# Antibody substitutions against yeast COX assembly mitochondrial protein

The target is COX assembly mitochondrial protein from Saccharomyces cerevisiae: MEQNKDPQMISKHNSRLPIWVLSPREEQQARKNLKTETYKKCANFVQAMADCAKANGMKVFPTCDKQRDEMKSCLLFYQTDEKYLDGERDKIVLEKINKLEKLCQKQSSTK

The starting antibody Fv, numbered sequentially along each chain, is: VH: EVTLKESGPALVKPTQTLTLTCTFSGFSLSSTLRGFGWIRQPPGKALEWLANIAFNDQKSYNPSLKNRLTISKDTSKNQVVLTMTNMDPVDTATYYCARIRPGYLRVWGQGTMVTVSS VL: DIQMTQSPSSLSASVGDRVTITCLASEDIIDFLAWYQQKPGKAPKLLIYAASYLQSGVPSRFSGSGSGTDYTLTISSLQPEDFATYYCQQYLTFSLTFGGGTKVEIK

Folding the sequences together gives this model.
């Protein structure tokens, strides 16, 4: 019966959890990753606020209130829409699967 | 937006086999890293987990019911199916399907009441 | 296999009260814990995952804490819509188990 050459290696690392289950630490990482992606997706609004602040110096508020509110709305949208957090979770799962596949290849090629 | 709908018989006779279907909309089963589960709740009692199925067809069953349960998915119909054999009046419950961000149950169907009586 | 013991089984409280519900696991579940709210006739709703992370759309008066085998759900100021039954659930193993539930009733 030709199975995984080191099923204990795979089992030990995730012996009680399927590889696609996120640990509490991995959930935290997904939330951090989402914050990074959110700023990329809202880059135009972030730039507009920065440009307004540069142009208005000490009078940035209330003069730039519109730009601030638009930026905040964009950031909040991506932080609260579950689809985007799920995307970051999926990236972590795929990365774990890829690492596990490389470990299986390495173990099968060595004694 | 993801929605879940349970379907199946409202009344089953003792010893019969129950087949419940959960139909998903808002995404394709073949394109997601998601899991699905079945949970039941007898009237006035606590939630009881029955079975899970992952995107990669990995399955898990409640140990006390393992011999009676089968979970499967049909990606062409966007469905997850639960079969429970040898039904008994104590199996009378509301049966829920749920979408798993594996381990915890994020999106639940509305549930379907199944009564087992002669 | 992992048993979840929830306490109390019911409690009575007034609007504005701080409510605490406890969940004990039969072994260390390393924060793999979820909390659900269920209103009569409705499906359960996820409140908290990974012991302390608030699900999107859940009011900030809900919080989760604890570690190891001892976990707590807290409602800092009870609102009329919070009268419901609450369940904890472990997911350290793919063989999920729920607590027995805690019914929160109006006093």
């Amino acid at each position: 019966m030709e199975q995984n050459k080191d099923p204990q290696m795979i089992s030990k690392h995730n012996s009680r959890l399927p590889i696609w289950v996120l640990s509490p630490r991995e959930e935290q990482q997904a939330r951090k990753n989402l914050k990074t992606e959110t700023y990329k997706k809202c880059a135009n609004f972030v730039q507009a606020m920065a440009d307004c602040a540069k142009a208005n110096g000490m009078k940035v508020f209330p003069t730039c209130d519109k730009q601030r509110d638009e930026m905040k709305s964009c950031l909040l949208f991506y932080q609260t829409d579950e689809k985007y957090l799920d995307g970051e979770r999926d990236k972590i799962v795929l990365e774990k699967i890829n690492k596990l596949e490389k470990l299986c290849q390495k173990q099968s090629s060595t004694k | 937006e993801v929605t879940l709908k349970e379907s199946g018989p409202a009344l089953v006779k003792p010893t019969q086999t129950l087949t419940l279907t959960c139909t998903f909309s808002g995404f394709s089963l073949s394109s997601t890293l998601r899991g699905f589960g079945w949970i039941r709740q007898p009237p006035g009692k606590a939630l009881e987990w029955l079975a899970n199925i992952a995107f990669n067809d990995q399955k898990s069953y409640n140990p006390s019911l393992k011999n009676r349960l089968t979970i499967s998915k049909d990606t062409s119909k966007n469905q997850v199916v639960l079969t429970m054999t040898n039904m008994d009046p104590v199996d009378t419950a509301t049966y829920y399907c749920a979408r798993i961000r594996p381990g915890y149950l994020r999106v639940w169907g509305q549930g379907t009441m199944v009564t087992v009586s002669s | 296999d992992i048993q979840m013991t929830q306490s109390p089984s019911s409690l009575s409280a007034s609007v504005g009260d701080r409510v605490t519900i406890t969940c004990l696991a039969s072994e260390d579940i390393i924060d793999f814990l979820a909390w659900y709210q269920q209103k009569p006739g409705k499906a359960p709703k996820l409140l908290i995952y990974a012991a302390s992370y608030l699900q999107s759309g859940v009011p900030s008066r809900f919080s989760g804490s604890g570690s190891g085998t001892d976990y707590t759900l807290t409602i800092s100021s009870l609102q009329p819509e919070d009268f419901a039954t609450y369940y904890c659930q472990q997911y350290l193993t793919f063989s999920l188990t729920f607590g027995g539930g805690t019914k929160v009733e109006i006093k």

All structures and binding effects here are model predictions, not experimental findings.

## Heavy-chain loops and the light-chain framework

Q: How is the mutant combining heavy Leu33Ile, heavy Pro102Ile and light Tyr49Lys expected to bind relative to the starting design?

A: Binding is likely to be greatly impaired, so the start remains the baseline, the best design so far. Originally, heavy Leu33 rests against target Asp90, Val93 and Leu94, and heavy Pro102 against target Trp20 and Val21, while light Tyr49 hydrogen-bonds to target Arg31 and Arg89. Lysine might repel those arginines, but the mutant cannot be placed reliably, and no single substitution can be blamed.

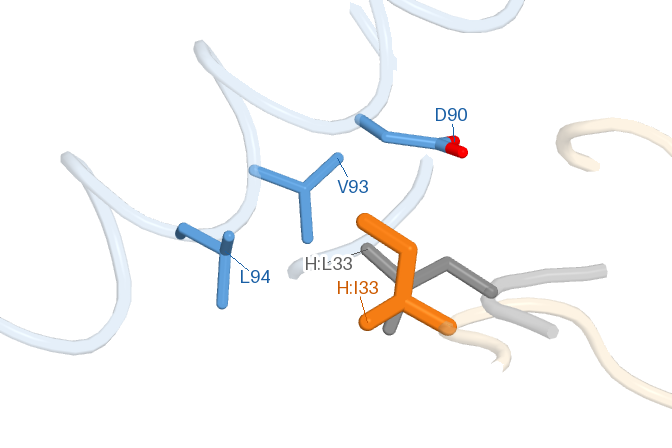
Heavy Leu33Ile, old side chain in gray and new in orange, with target Asp90, Val93 and Leu94 in blue. Here and below, any dashes link polar atoms that lie close in one sampled model; a bond that most other predictions lack is treated as absent in the text.

Q: Is the mutant with heavy Gln58Phe, Arg101His and Pro102Met predicted to bind worse than the baseline?

A: No, they are comparable, and the baseline stays. Heavy Phe58 loses a hydrogen bond to target Trp20 but still touches it. Heavy His101 trades salt bridges with target Asp86 and Asp90 for a hydrogen bond to Asp86, and heavy Met102 reaches target Leu22, Arg89 and Val93. New packing may offset the lost polar interactions.

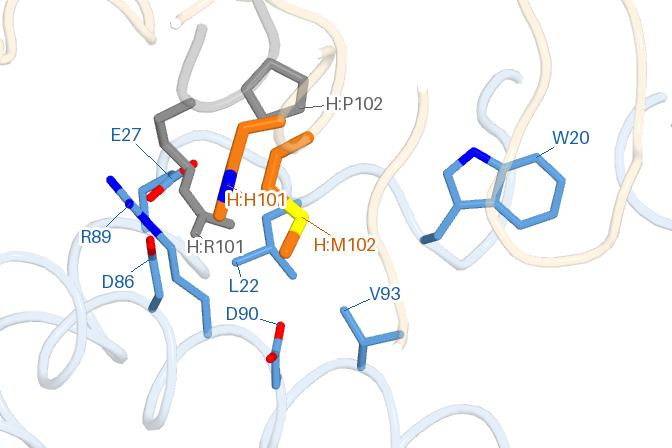
Heavy Pro102Met and Arg101His with target Leu22, Asp86, Arg89, Asp90 and Val93.

Q: Does heavy Gly103Asn weaken the modelled interaction?

A: Yes, it weakens it and is set aside. Glycine has no stable target contact, whereas asparagine meets target Val21. Elsewhere, heavy Arg101 loses its salt bridge to target Asp86, suggesting that the added side chain disturbs this version of CDR-H3.

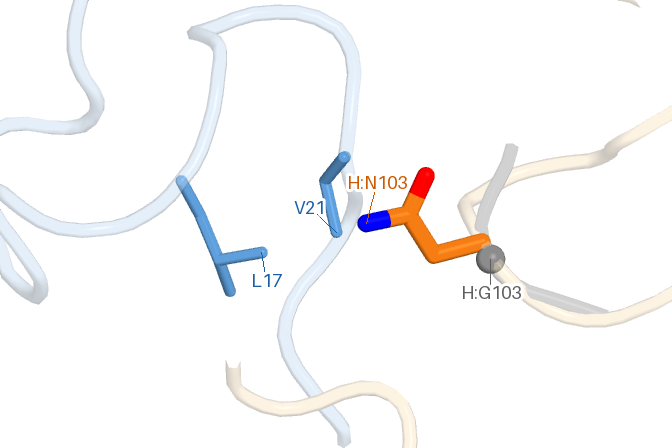
Heavy Gly103Asn with target Leu17 and Val21.

## CDR-H2 beside target Trp20

Q: What is the expected effect of heavy Phe55Trp on binding?

A: Binding likely improves, and this mutant becomes the baseline. Phenylalanine lies against target Trp20 and Ile97, while tryptophan only grazes Trp20 in this model. A larger ring offers more surface to a hydrophobic patch, but the contacts do not explain the gain.

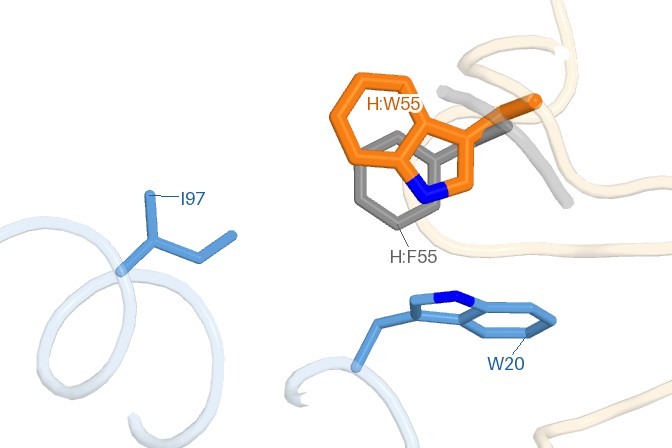
Heavy Phe55Trp with target Trp20 and Ile97.

Q: Is the heavy Gln58Glu mutant predicted to be a poorer binder?

A: No, it is about equal, so glutamine stays. Glutamine touches target Pro18 and hydrogen-bonds to target Trp20; glutamate hardly reaches either. New CDR-H3 contacts with target Trp20 and Leu22 may compensate.

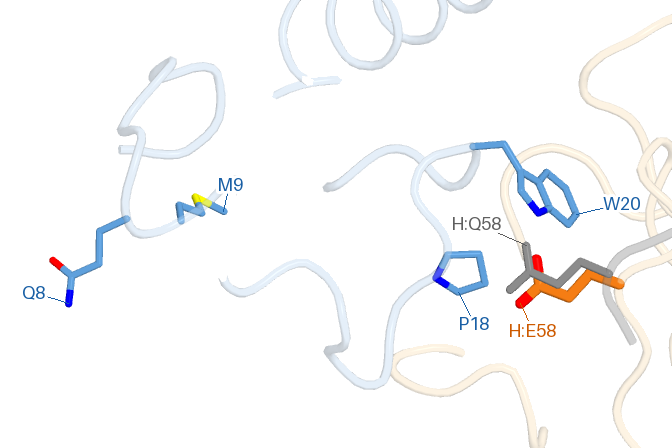
Heavy Gln58Glu with target Pro18 and Trp20.

Q: Does heavy Ser60Phe loosen the predicted interaction?

A: No, it tightens slightly, and the substitution is carried forward. Serine has no consistent partner, but phenylalanine reaches target Pro18. Aromatic rings sit well against proline, which may narrowly outweigh the hydrogen bond lost between heavy Gln58 and target Trp20.

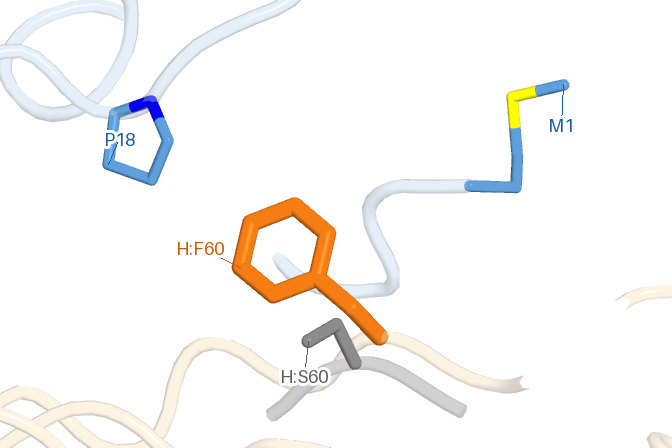
Heavy Ser60Phe with target Met1 and Pro18.

## CDR-H3 and the light-chain loops

Q: How is light Phe32Trp expected to affect binding?

A: It likely impairs binding severely, and the baseline stands. This CDR-L1 phenylalanine nestles against target Leu17, Ser23 and Pro24. Tryptophan keeps those neighbours and adds target Asn14, Val21 and Leu22. The extra contacts do not explain the loss, though the bigger ring may crowd the target loop.

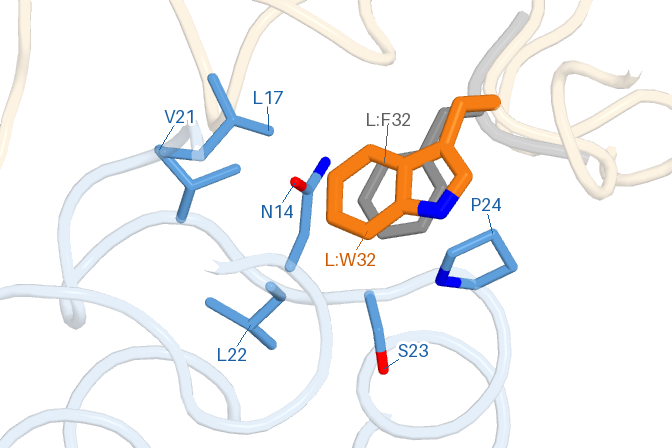
Light Phe32Trp with target Asn14, Leu17 and Val21 through Pro24.

Q: Is the heavy Arg101Glu mutant computed to bind worse than the baseline?

A: Yes, worse, so arginine is retained. Arginine lies along target Arg89 and forms a salt bridge with target Asp90. Glutamate gives up both and brings a negative charge near target Asp86, so repulsion from this acidic helix is a plausible cause.

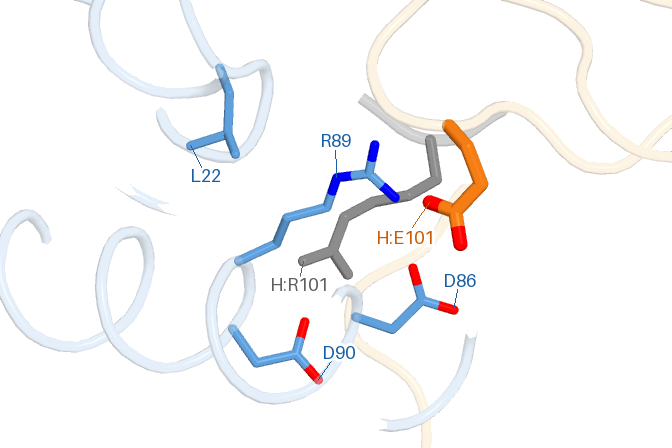
Heavy Arg101Glu with target Asp86, Arg89 and Asp90.

Q: Do heavy Pro102Ser, heavy Gly103Asn and light Tyr91Leu together weaken the modelled interaction?

A: No, it tightens, and all three enter the baseline. Heavy Ser102 keeps proline's contact with target Val21 and adds a hydrogen bond to the backbone of target Leu22. Heavy position 103 and light position 91 only skim the target, before and after. The new bond may help, but this mutant cannot separate the effects. Heavy Gly103Asn was unfavorable alone, so either its context matters or its companions outweigh it.

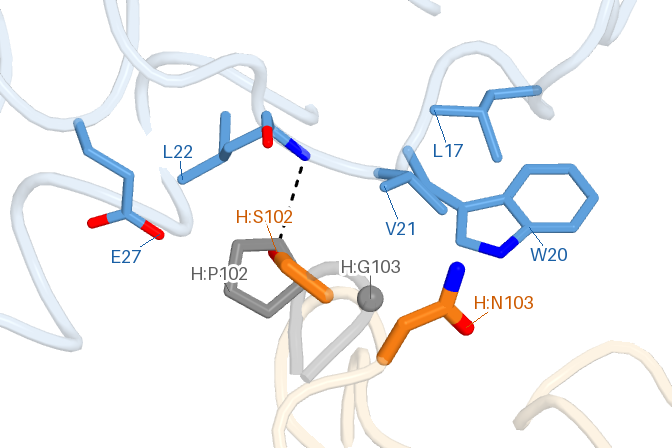
Heavy Pro102Ser and Gly103Asn with target Leu17, Val21 and Leu22.

Q: What binding outcome is expected from light Phe94Leu?

A: It is likely comparable to the baseline and is not adopted. Phenylalanine touches target Gln3, Leu17 and Pro18, while leucine touches target Arg16 and Leu17. A hydrophobic side chain beside target Leu17 may be enough at this CDR-L3 position.

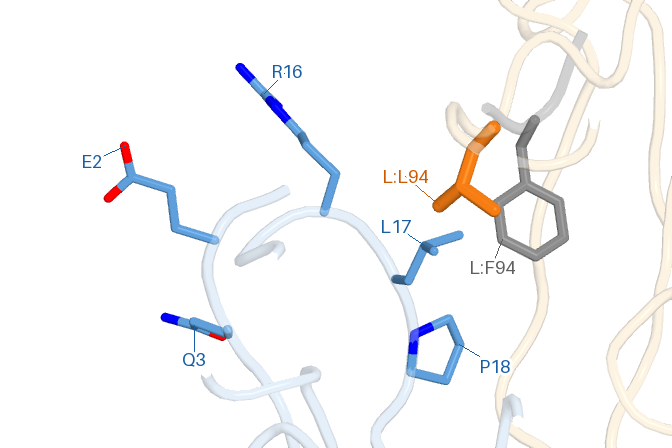
Light Phe94Leu with target Gln3, Arg16, Leu17 and Pro18.

## Around target Pro18 and Pro24

Q: Is the heavy Phe60Trp mutant predicted to bind less well?

A: No, the two are similar, and phenylalanine stays. Both rings cover target Pro18 and Trp20. Tryptophan also reaches target His13 and hydrogen-bonds to the backbone of target Ile10, with no evident benefit.

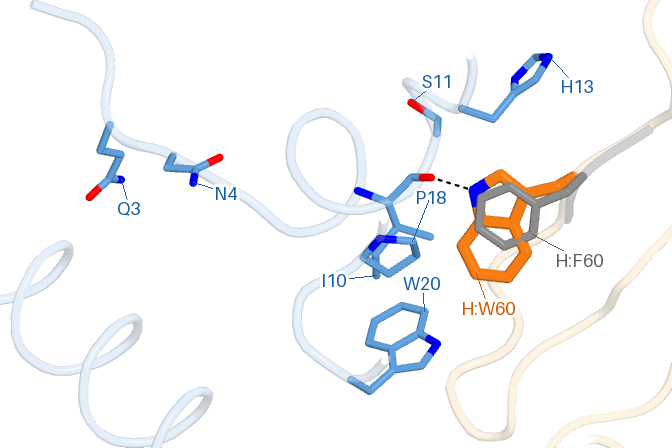
Heavy Phe60Trp with target Ile10, His13, Pro18 and Trp20.

Q: Does heavy Phe60Tyr weaken the computed interaction?

A: No, it is essentially unaffected, and the baseline holds. Tyrosine preserves the contacts with target Pro18 and Trp20 and adds a hydrogen bond to target Lys5. All three aromatic residues fare alike, suggesting that their shared ring packing is what matters.

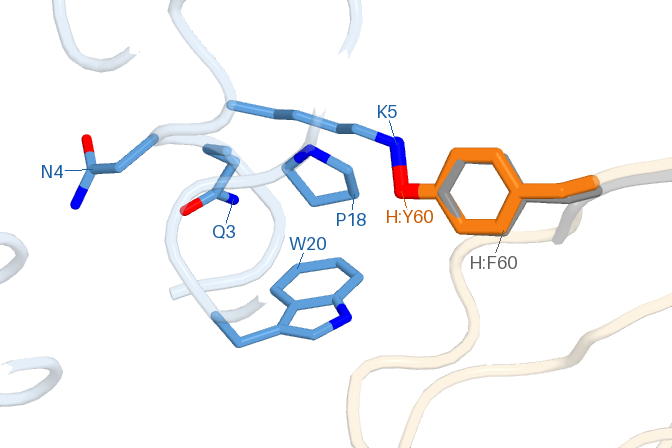
Heavy Phe60Tyr with target Lys5, Pro18 and Trp20.

Q: How is the light Asp31Tyr mutant expected to compare with the baseline?

A: Its binding is likely impaired, so aspartate is kept. Both side chains sit against target Pro24, and the contacts offer no clear explanation. Either the added bulk or the lost negative charge could be responsible.

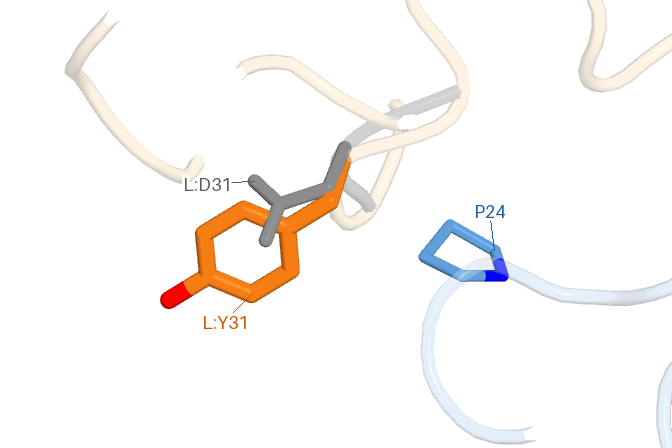
Light Asp31Tyr with target Pro24.

## The target's acidic helix and its Arg16–Ser23 loop

Q: Is the heavy Arg34Tyr mutant modelled as a worse binder?

A: No, it is comparable, and arginine remains. This CDR-H1 arginine forms salt bridges with target Asp86 and Asp90, whereas tyrosine touches and hydrogen-bonds to Asp86. The antibody also shifts on the target, and new hydrogen bonds from CDR-H3 to the target backbone may make up the difference.

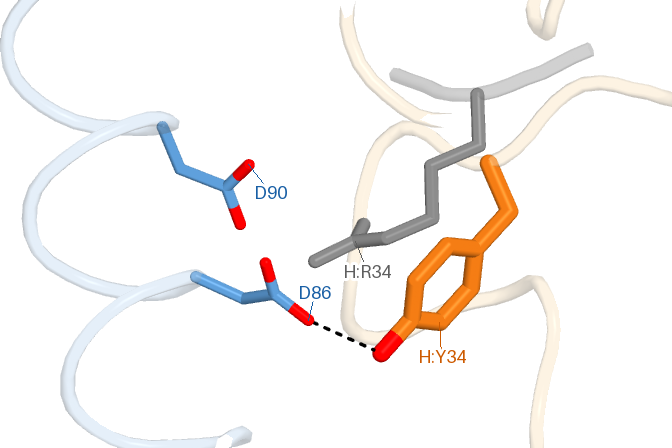
Heavy Arg34Tyr with target Asp86 and Asp90.

Q: Does heavy Ser102Ala weaken the predicted interaction?

A: Yes, greatly, so serine stays. Removing the hydroxyl eliminates the hydrogen bond to the backbone of target Leu22 and leaves only glancing contact with target Val21 and its neighbours. This single substitution supports the inference that serine anchors CDR-H3 to the target loop.

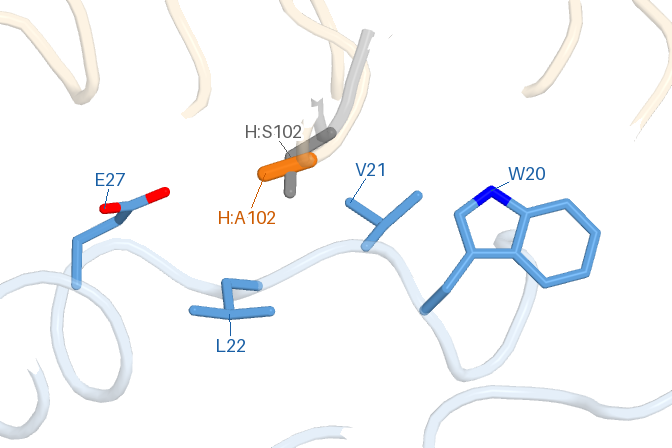
Heavy Ser102Ala with target Trp20, Val21, Leu22 and Glu27.

Q: What is heavy Arg34Lys expected to do to binding?

A: Binding is likely comparable, and the baseline is unchanged. Although still positive, lysine loses the salt bridges to target Asp86 and Asp90 and finds no lasting partner. Heavy Ser30 gains a hydrogen bond to target Asp90, which may cushion the loss.

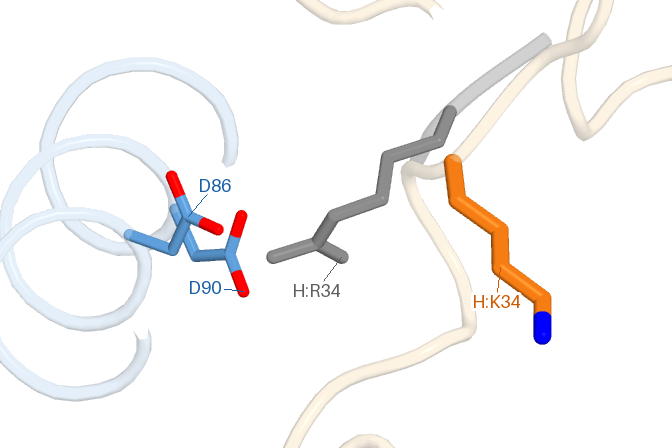
Heavy Arg34Lys with target Asp86 and Asp90.

Q: Is the mutant with heavy Asn56Lys, light Phe32Ser and light Gln55Leu predicted to bind worse?

A: Yes, far worse, and it is discarded. In the baseline, heavy Asn56 only brushes the target, light Phe32 fits against target Leu17, Ser23 and Pro24, and light Gln55 hydrogen-bonds to target Glu82. Losing that ring and that bond could both be costly, but the mutant has no trustworthy bound structure to show which substitution matters.

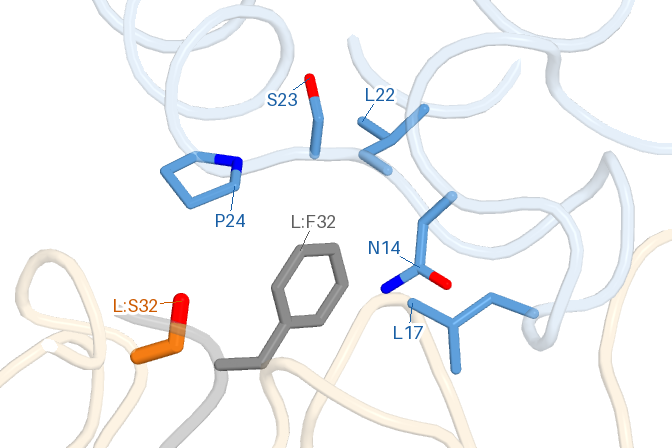
Light Phe32Ser with target Leu17, Ser23 and Pro24.

Q: Does light Thr93Glu loosen the modelled interaction?

A: No, it tightens slightly, and this mutant becomes the baseline. Threonine simply rests against target Arg16, while glutamate forms a salt bridge with it. Light Glu27 already pairs with that arginine in the starting design, which may be why another acid adds only a little.

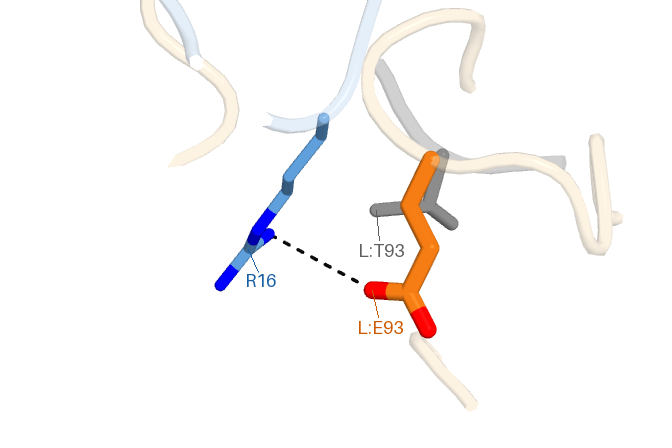
Light Thr93Glu with target Arg16.

Q: How is the heavy Arg34His mutant expected to bind?

A: Likely about as well as the baseline, which is kept. The shorter, mostly neutral histidine gives up the salt bridges to target Asp86 and Asp90, while heavy Ser30 and Ser31 gain hydrogen bonds to the target. As with tyrosine and lysine, other contacts appear able to stand in for arginine's.

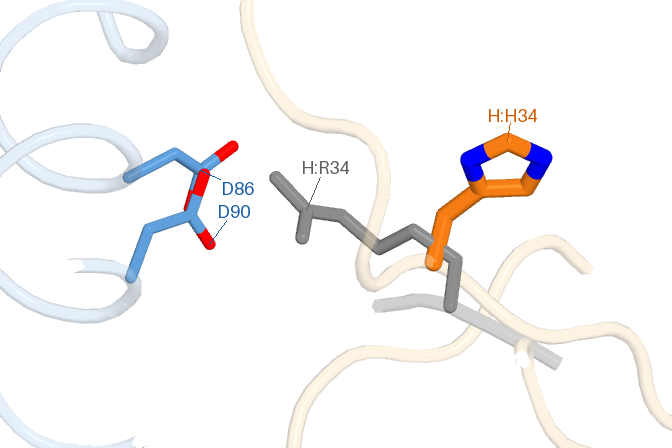
Heavy Arg34His with target Asp86 and Asp90.

## The whole interface

The best design carries heavy Phe55Trp, Ser60Phe, Pro102Ser and Gly103Asn, with light Tyr91Leu and Thr93Glu. It is predicted to bind far better than the start, with moderate confidence in the modelled interface.

Its sequence is: VH: EVTLKESGPALVKPTQTLTLTCTFSGFSLSSTLRGFGWIRQPPGKALEWLANIAWNDQKFYNPSLKNRLTISKDTSKNQVVLTMTNMDPVDTATYYCARIRSNYLRVWGQGTMVTVSS VL: DIQMTQSPSSLSASVGDRVTITCLASEDIIDFLAWYQQKPGKAPKLLIYAASYLQSGVPSRFSGSGSGTDYTLTISSLQPEDFATYYCQQLLEFSLTFGGGTKVEIK

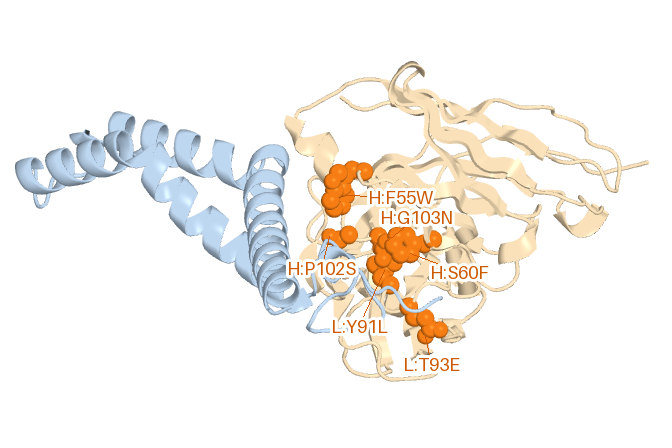
The final complex, with the target in pale blue, the antibody in pale orange and the side chains that differ from the start as orange spheres.

Along the target's Arg16–Pro24 stretch, the predictions favor aromatic packing combined with well-placed polar groups. They prefer tryptophan at heavy 55, which meets target Trp20 and Ile97 in the final model, and an aromatic ring at heavy 60 against target Pro18. They also favor serine at heavy 102 for the backbone of target Leu22, phenylalanine at light 32 and, more modestly, glutamate at light 93 beside target Arg16.

At the acidic helix, the predictions support keeping heavy Arg101 opposite target Asp90, whereas heavy 34 accepts arginine, tyrosine, lysine or histidine. Heavy Leu33 and Arg106 and light Tyr49 and Gln55 also contact this helix, though none is tested alone.

The substitutions to avoid, as modelled, are glutamate at heavy 101, alanine at heavy 102, tyrosine at light 31 and tryptophan at light 32. Larger rings that merely touch more of the target do not reliably improve predicted binding.